The target was an S26 family signal peptidase, from a family of enzymes that remove signal peptides from exported proteins. Its site consisted of β-strands and neighbouring loops, where nonpolar side chains lay among several arginines.

Target sequence: MLPAMAFAPIRRFVVEGESMLPRYANGDLVFASKSKRARVGQVRVLRHPYNPGMWLVKRVASVRGDDMTISSDNPDATRADSREFGHVPVAGSLRVIGRLRARS

The binder was a 125-residue nanobody, starting from this sequence: EVQLVESGGRLVRTGGSLRLSCAASGYTFILNVMGWFRQAPGKEREVVAAIIMFIGETWYADSVKGRFTISRDNAKNTVYLQMNSLKPEDTAVYYCARLDLDTDFDDEPFEYPYWGQGTQVTVSS

Predicted starting complex, target first:
């Protein structure tokens, strides 16, 4: 009953850090949903490949079959992207479909 | 077009309570987020609370947690903000906002919500 009424999981995340500046600032609200097809330029939320309790917000840099590479819009703030991870699976990632700036 | 109409803002004493309402009319889209922002004189507009209207998941700014509650009535396309234990620091114009979440968006998520005109909340000592 409830899953049939609530389905289509849109998930909410709060941005931490500055890896996706200037577009995503610390504290911003990000809304994301399941999407099977990655495309270059999309922003996705994914679990850190080596620390799956941690979520990352990254930009799709390239797509190869069911895998992608991901980049940080502000790469000086972090190295936690495909510079470190290489290719990562698209499966399990969520496509960002909205952002509310927390302060403006 | 989409219109958001806030109501309920008024003068109340410190420690008092107030309930704001925001009704959305015009084009309807099931996947949306509604929320409340506020702007005090000389300060940036800031998000206060948000709710994913379809599933009811909420978020609150730290400054209002435990005092404010956002809720929804999907049948009326309306969102409410129950404000308790009000402080002078809560004095602001409160704006309702609606962000539609379009899953067909290719590479840039929607960032520009629809805005209401605002309703003044004043908390006196």
């Amino acid at each position: 009953m409830l899953p049939a009424m609530a389905f289509a999981p849109i998930r909410r995340f709060v941005v931490e850090g500055e890896s996706m500046l200037p577009r995503y600032a610390n504290g911003d609200l990000v809304f994301a949903s399941k999407s099977k097809r990655a495309r270059v330029g999309q922003v996705r939320v994914l679990r850190h490949p080596y620390n799956p309790g941690m979520w990352l917000v990254k930009r799709v840099a390239s797509v190869r079959g069911d895998d992608m590479t991901i980049s940080s819009d502000n790469p000086d703030a972090t190295r936690a992207d495909s510079r470190e991870f290489g290719h990562v699976p698209v499966a399990g990632s969520l496509r960002v479909i909205g952002r509310l700036r927390a302060r403006s | 077009e989409v219109q958001l109409v806030e109501s309920g803002g008024r003068l109340v004493r410190t420690g008092g309570s107030l309930r704001l309402s925001c009704a959305a009319s015009g084009y309807t889209f099931i996947l949306n987020v509604m929320g409340w922002f506020r702007q005090a004189p000389g300060k940036e507009r800031e998000v206060v609370a948000a709710i994913i209207m379809f599933i009811g998941e909420t978020w609150y700014a730290d400054s209002v947690k435990g005092r404010f509650t956002i809720s929804r009535d999907n049948a009326k396309n309306t969102v409410y903000l129950q404000m308790n234990s009000l402080k002078p620091e809560d004095t602001a114009v409160y704006y309702c906002a609606r962000l539609d979440l379009d899953t067909d968006f290719d590479d840039e998520p929607f960032e520009y919500p629809y805005w209401g005109q605002g309703t003044q909340v004043t908390v006196s000592s």

All structures and binding outcomes described here came from computation, and none was measured. Residues were numbered sequentially along each chain, without an antibody numbering scheme. Each step made replacements in the current lead, the best binder design up to that point.

Step 1 changed Phe110 to Ser and Glu111 to Asp in CDR3. Phe110 had shared a backbone hydrogen bond with target Arg99, and Glu111 had formed salt bridges with target Arg23 and Arg99. Predicted binding after these replacements was sharply reduced. The variant could not be placed reliably on the target. The shorter Asp may have reached the arginines poorly, but the two effects were not separated.

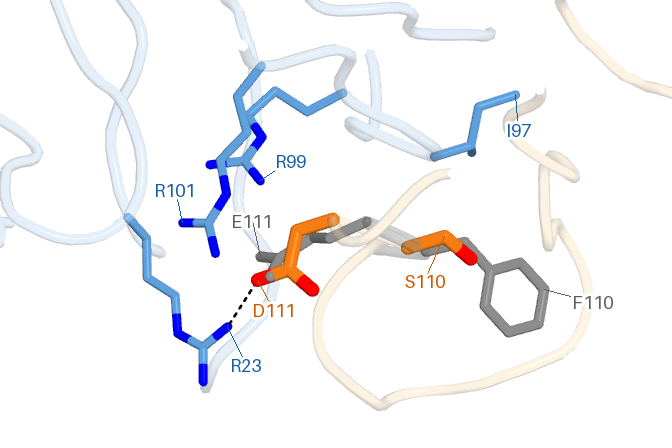
Glu111 to Asp and Phe110 to Ser near target Arg23 and Arg99, with old side chains gray, new ones orange and target residues blue. In every panel, a dashed line is a polar contact in that particular model; the text counts only contacts that most of the models share.

Step 2 changed Ile52 to Leu in CDR2 and Leu99 to Ala in CDR3. Ile52 had rested against target Ile10 and Phe31, and Leu99 against target Gly98, Arg99 and Leu100. The variant was predicted to associate far less readily than the current lead. No dependable binding geometry emerged, possibly because reshaping one side chain and shortening the other loosened the nonpolar packing.

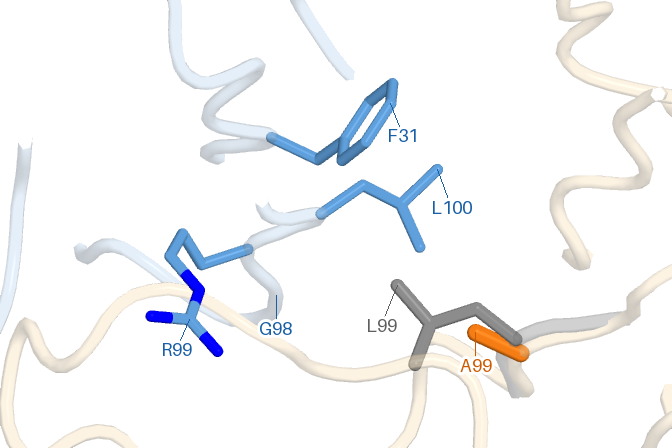
Leu99 to Ala, overlaid on the earlier pose, near target Phe31 and Leu100.

Step 3 changed Leu101 to Ile, Thr103 to Ala and Glu108 to Ile in CDR3. Leu101 had touched target Ile10, Phe31 and Ile97, Thr103 had made a backbone hydrogen bond with target Arg95, and Glu108 had paired with target Arg23. With these in place, the binder was expected to bind much worse. Its position was uncertain; altered packing and the lost charge were both possible causes.

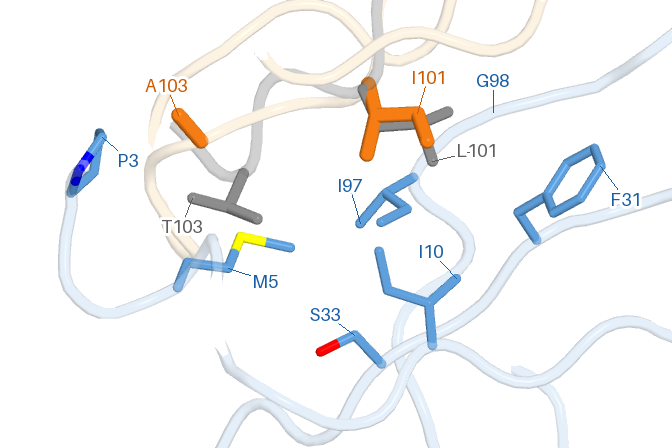
Leu101 to Ile and Thr103 to Ala near target Ile10, Phe31 and Ile97.

Step 4 changed CDR3 Phe105, which had a backbone hydrogen bond with target Arg95, to Gly. Computed affinity declined relative to the current lead, still the starting design. Gly105 only grazed that arginine, and although binder Asp102 gained a hydrogen bond to it, binder Leu31, Phe54 and Pro109 lost packing contacts. Added loop flexibility may have altered how the nanobody sat.

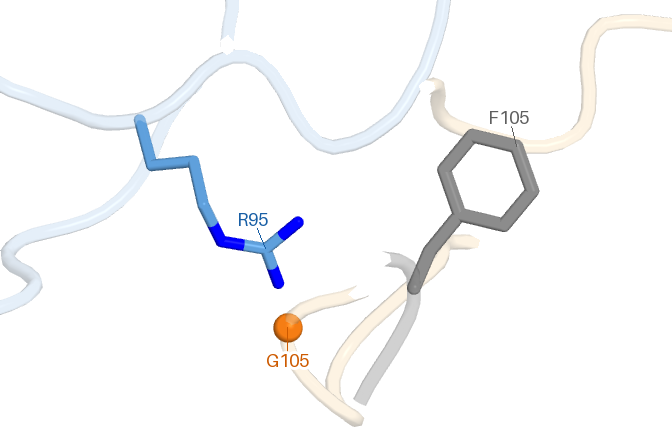
Phe105 to Gly near target Arg95.

Step 5 changed CDR2 Phe54, which lay against target Phe7, to Ile. Predicted binding after this replacement improved, and the variant became the current lead. Ile54 kept the contact, while binder Glu57 gained a salt bridge with target Arg12 and binder Phe110 a backbone hydrogen bond with target Ile97. The smaller nonpolar side chain perhaps let the binder settle more closely.

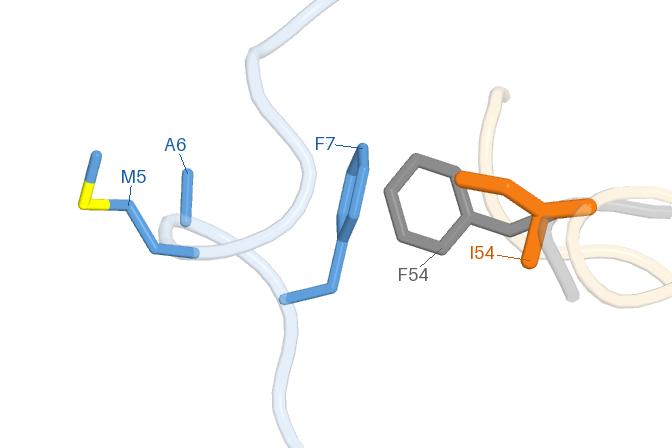
Phe54 to Ile near target Met5, Ala6 and Phe7.

Step 6 changed Ile30 to Trp in CDR1 and Ile55 to Phe in CDR2. Ile30 had contacted target Leu2 and Phe7, whereas Ile55 had only brushed target Ile10. The variant was modelled as associating far less readily than the current lead. No reliable complex was obtained, and one or both aromatic rings may have crowded the target's N-terminal segment.

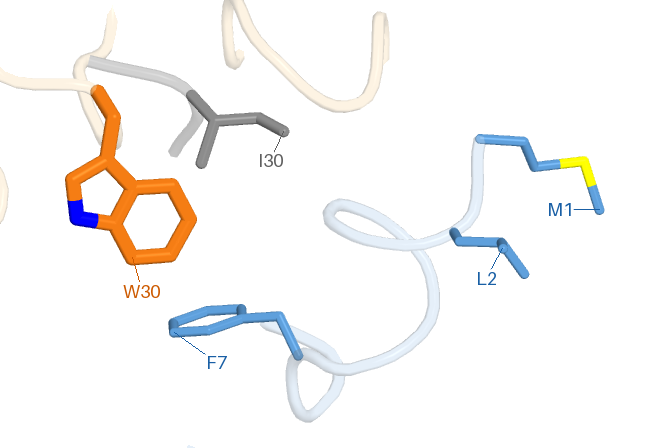
Ile30 to Trp near target Met1, Leu2 and Phe7.

Step 7 changed Glu57 to Asp and Trp59 to Tyr in CDR2, and Asp102 to Leu in CDR3. Glu57 had paired with target Arg12, Trp59 had covered target Arg12 and Leu29, and Asp102 had lacked a steady contact. With these in place, the binder was expected to bind better, and all three were carried forward. Asp57 kept the salt bridge, Tyr59 additionally reached target Val14, and Leu102 lightly touched target Ile97. Binder Thr58 gained a backbone hydrogen bond with target Arg12, and framework Phe37 met target Leu100. A closer fit of CDR2 against the strands was plausible, although no single replacement could be credited.

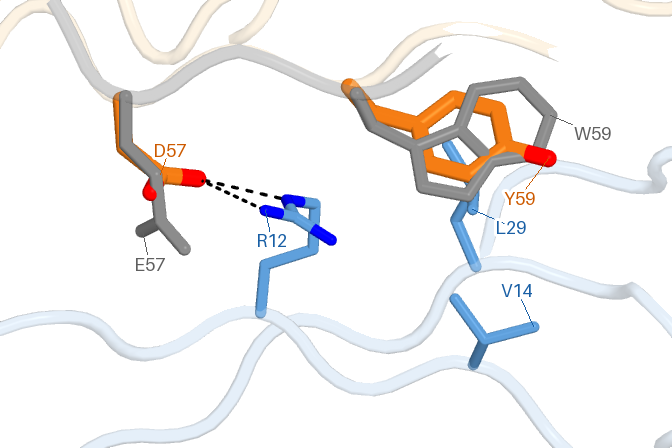
Trp59 to Tyr and Glu57 to Asp near target Arg12, Val14 and Leu29.

Step 8 changed Asp107 to Ser and Glu108 to Asp in CDR3. Asp107 had skirted target Arg39 and Arg95, and Glu108 had paired with target Arg23. Computed affinity was on par with the current lead, which was retained. Asp108 preserved the salt bridge and Ser107 made a backbone hydrogen bond with target Arg95, but binder Glu111 lost some contacts, so gains and losses may have cancelled.

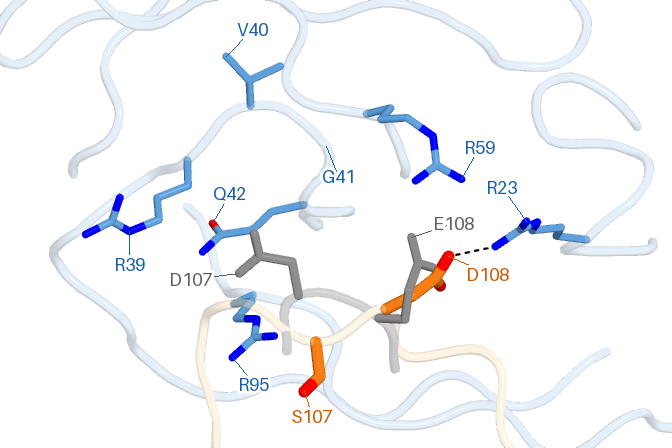
Glu108 to Asp and Asp107 to Ser near target Arg23, Arg39 and Arg95.

Step 9 changed CDR1 Leu31 to Phe, Asp57 to Trp and Glu108 to Trp. Leu31 had touched target Phe7 and Ile10, and the acids had paired with target Arg12 and Arg23, respectively. Predicted binding after these replacements fell steeply. The new Phe contacted target Ala6 instead, and neither Trp made substantial contact. Losing both salt bridges probably contributed.

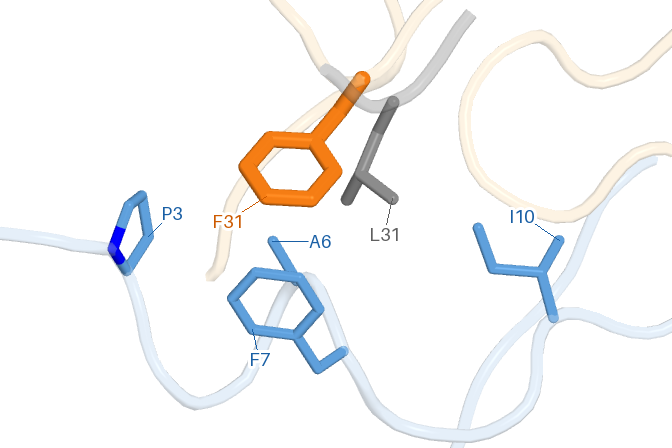
Leu31 to Phe near target Ala6, Phe7 and Ile10.

Step 10 changed Phe110 to Ser alone, at a position whose backbone bonded to target Arg99. The variant was predicted to associate much less readily than the current lead. It had no trustworthy pose. Because Ser can make the same backbone bond, the contacts did not explain the loss.

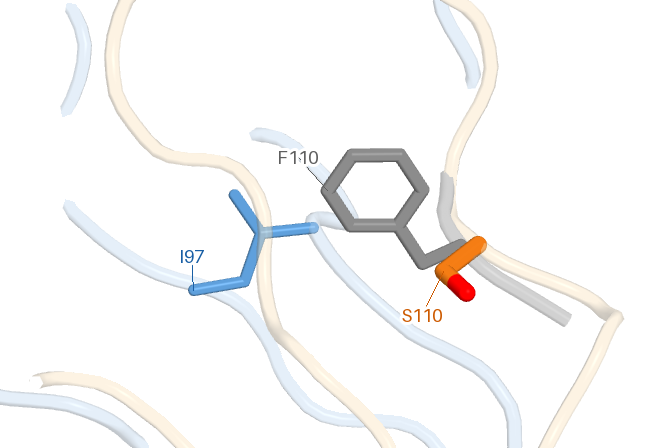
Phe110 to Ser near target Ile97.

Step 11 combined Phe105 to Gly with Phe110 to Ser. Phe105 by then had no persistent target contact, while Phe110 still bonded to the backbone of target Arg99. With both in place, the binder was expected to bind better, and it became the current lead. Ser110 made backbone hydrogen bonds with target Ile97 and Arg99, and Gly105 grazed target Arg95. Each replacement had been unfavourable alone, although Gly105 was tested in an earlier background. Glycine's flexibility may have allowed a loop conformation that suited Ser110.

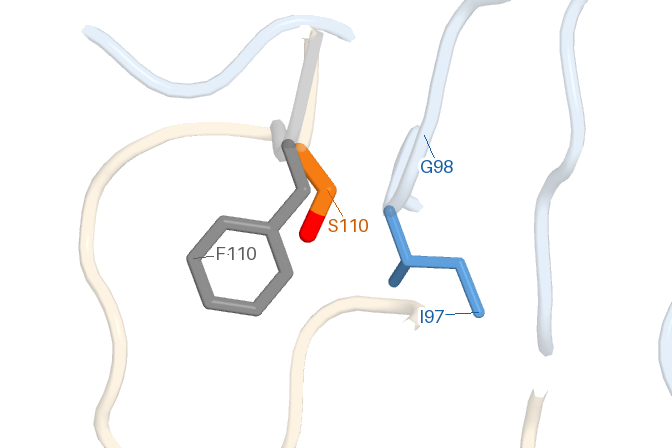
Phe110 to Ser near target Ile97 and Gly98.

Step 12 changed Leu99 to Val and Leu102 to Phe. Leu99 had nestled against target Phe31, Gly98, Arg99 and Leu100, while Leu102 had only brushed target Ile97. Computed affinity declined greatly relative to the current lead. The new interface was unresolved. Val may have been too short to fill the space, though the added Phe could also have interfered.

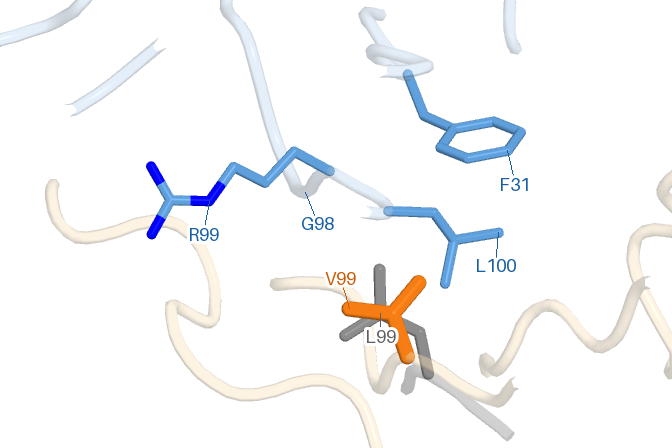
Leu99 to Val near target Phe31, Gly98, Arg99 and Leu100.

Step 13 changed Val33 to Trp in CDR1 and Asp106 to Gly in CDR3. Val33 had abutted target Phe31, and Asp106 had marginal contact with target Arg95. Predicted binding after these replacements was greatly reduced. No convincing arrangement emerged; Trp may have overfilled the interface, or another Gly may have loosened CDR3.

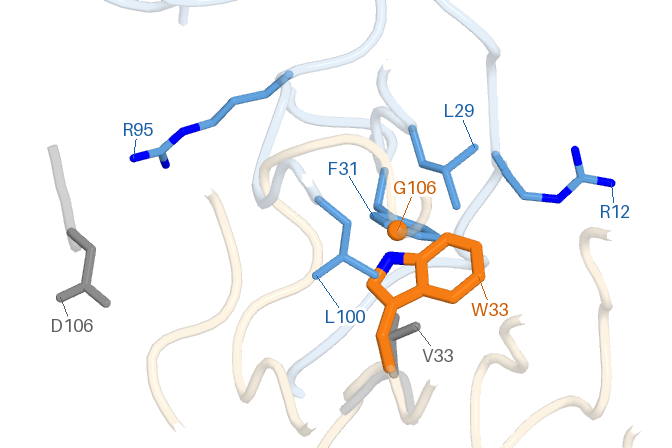
Val33 to Trp and Asp106 to Gly, overlaid on the earlier pose, near target Phe31 and Arg95.

Step 14 changed Leu99 to Glu and Ser110 to Tyr. Leu99 had occupied the patch around target Phe31 and Leu100, and Ser110 had bonded to the backbone of target Ile97 and Arg99. The variant was modelled as associating far less readily than the current lead. Its contacts could not be assigned. Burying a charge was probably costly, although Tyr's contribution was unknown.

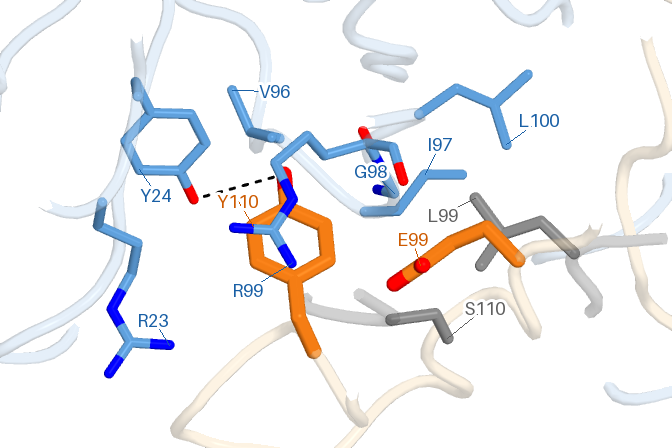
Leu99 to Glu and Ser110 to Tyr near target Tyr24, Ile97, Arg99 and Leu100.

Step 15 changed Asp57 to Glu, Leu99 to Ile and CDR3 Pro109 to Ala. The old residues had contacted, respectively, target Arg12, the patch around target Phe31, and target Val96 and Ile97. With these replacements in place, the binder was expected to bind worse. Ile99 kept the same partners, but Glu57 lacked the salt bridge, Ala109 made no steady contact, and binder Ser110 lost its bond to target Ile97. The proline ring may have helped hold CDR3 against the strand.

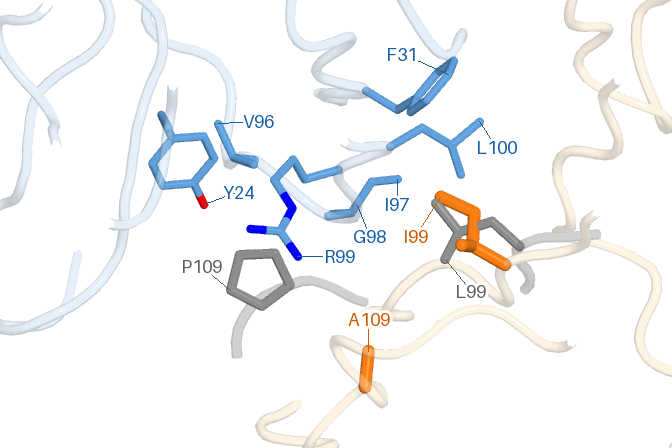
Leu99 to Ile and Pro109 to Ala near target Phe31, Val96 and Ile97.

Step 16 changed Asp57 to Pro and Leu99 to Glu. Asp57 had paired with target Arg12, and Leu99 had lain against target Phe31 and Gly98 through Leu100. Computed affinity declined steeply relative to the current lead. Glu99 formed a salt bridge with target Arg99 but left target Phe31, and Pro57 scarcely reached target Arg12. The binder shifted, losing framework contacts with target Arg103 and Ser104. The new charge pair apparently could not offset these losses.

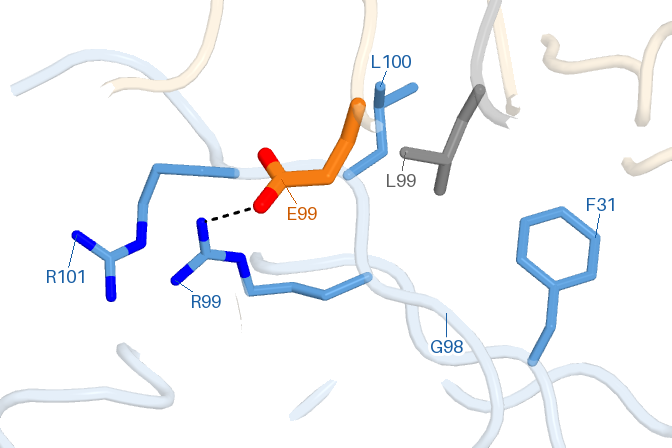
Leu99 to Glu near target Phe31, Arg99 and Leu100.

Step 17 changed Leu31 to Thr in CDR1, and Asp104 to Ile and Gly105 to Thr in CDR3. Leu31 had touched target Phe7, Asp104 had no regular partner, and Gly105 had grazed target Arg95. Predicted binding was essentially unchanged, and the current lead was retained. Thr31 met target Ile10, binder Thr103 and Thr105 made backbone hydrogen bonds with target Arg95, and Ile104 remained unengaged, suggesting some tolerance at these positions.

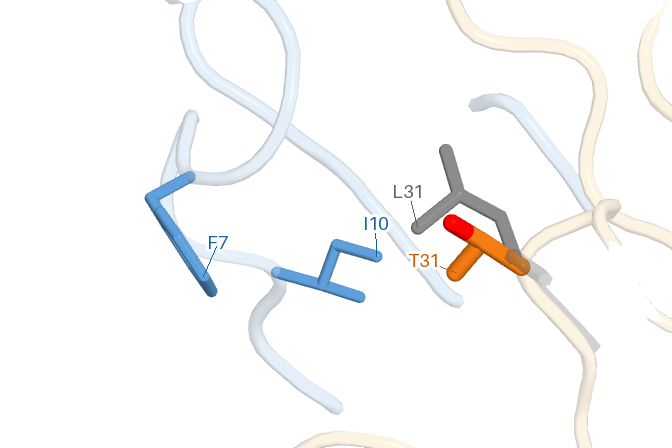
Leu31 to Thr near target Phe7 and Ile10.

The best design overall was that of step 11, predicted to bind far better than the start. It carried Phe54 to Ile, Glu57 to Asp, Trp59 to Tyr, Asp102 to Leu, Phe105 to Gly and Phe110 to Ser, and its interface was modelled with confidence.

Final sequence: EVQLVESGGRLVRTGGSLRLSCAASGYTFILNVMGWFRQAPGKEREVVAAIIMIIGDTYYADSVKGRFTISRDNAKNTVYLQMNSLKPEDTAVYYCARLDLLTDGDDEPSEYPYWGQGTQVTVSS

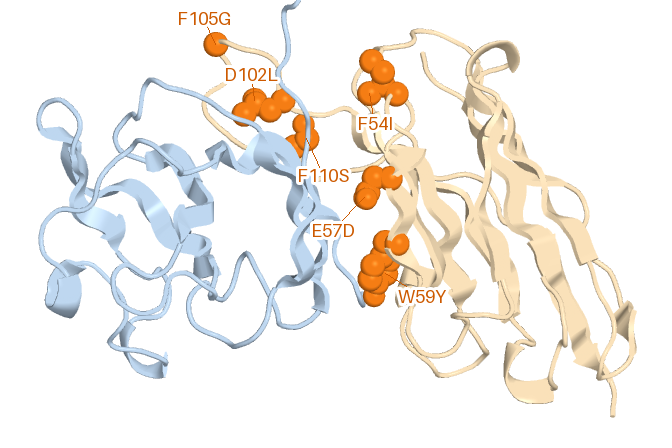
The final complex, with the target pale blue, the binder pale orange and side chains differing from the start as orange spheres.

The predictions favoured moderately sized nonpolar side chains at binder Val33, Ile52, Ile54, Leu99 and Leu101, together covering target Phe7, Ile10, Phe31, Ile97 and Leu100. They also favoured acids facing arginines: Asp57 at target Arg12, with binder Tyr59 packed alongside, Glu or Asp at position 108 facing target Arg23, and Glu111 engaging target Arg23 and Arg99. Binder Pro109 and the backbone of Ser110 lay along the target strand from Val96 to Arg99, with Ser110 favoured only once binder Phe105 had been replaced. Framework residues 44 to 47, never varied, held the target's C-terminal loop.

The predictions disfavoured variants that shortened or charged binder Leu99, removed the paired acids or Pro109, or added large aromatics at binder positions 30, 31, 33 or 55. These cautions came from combined replacements, so they applied more firmly to the combinations than to any single residue.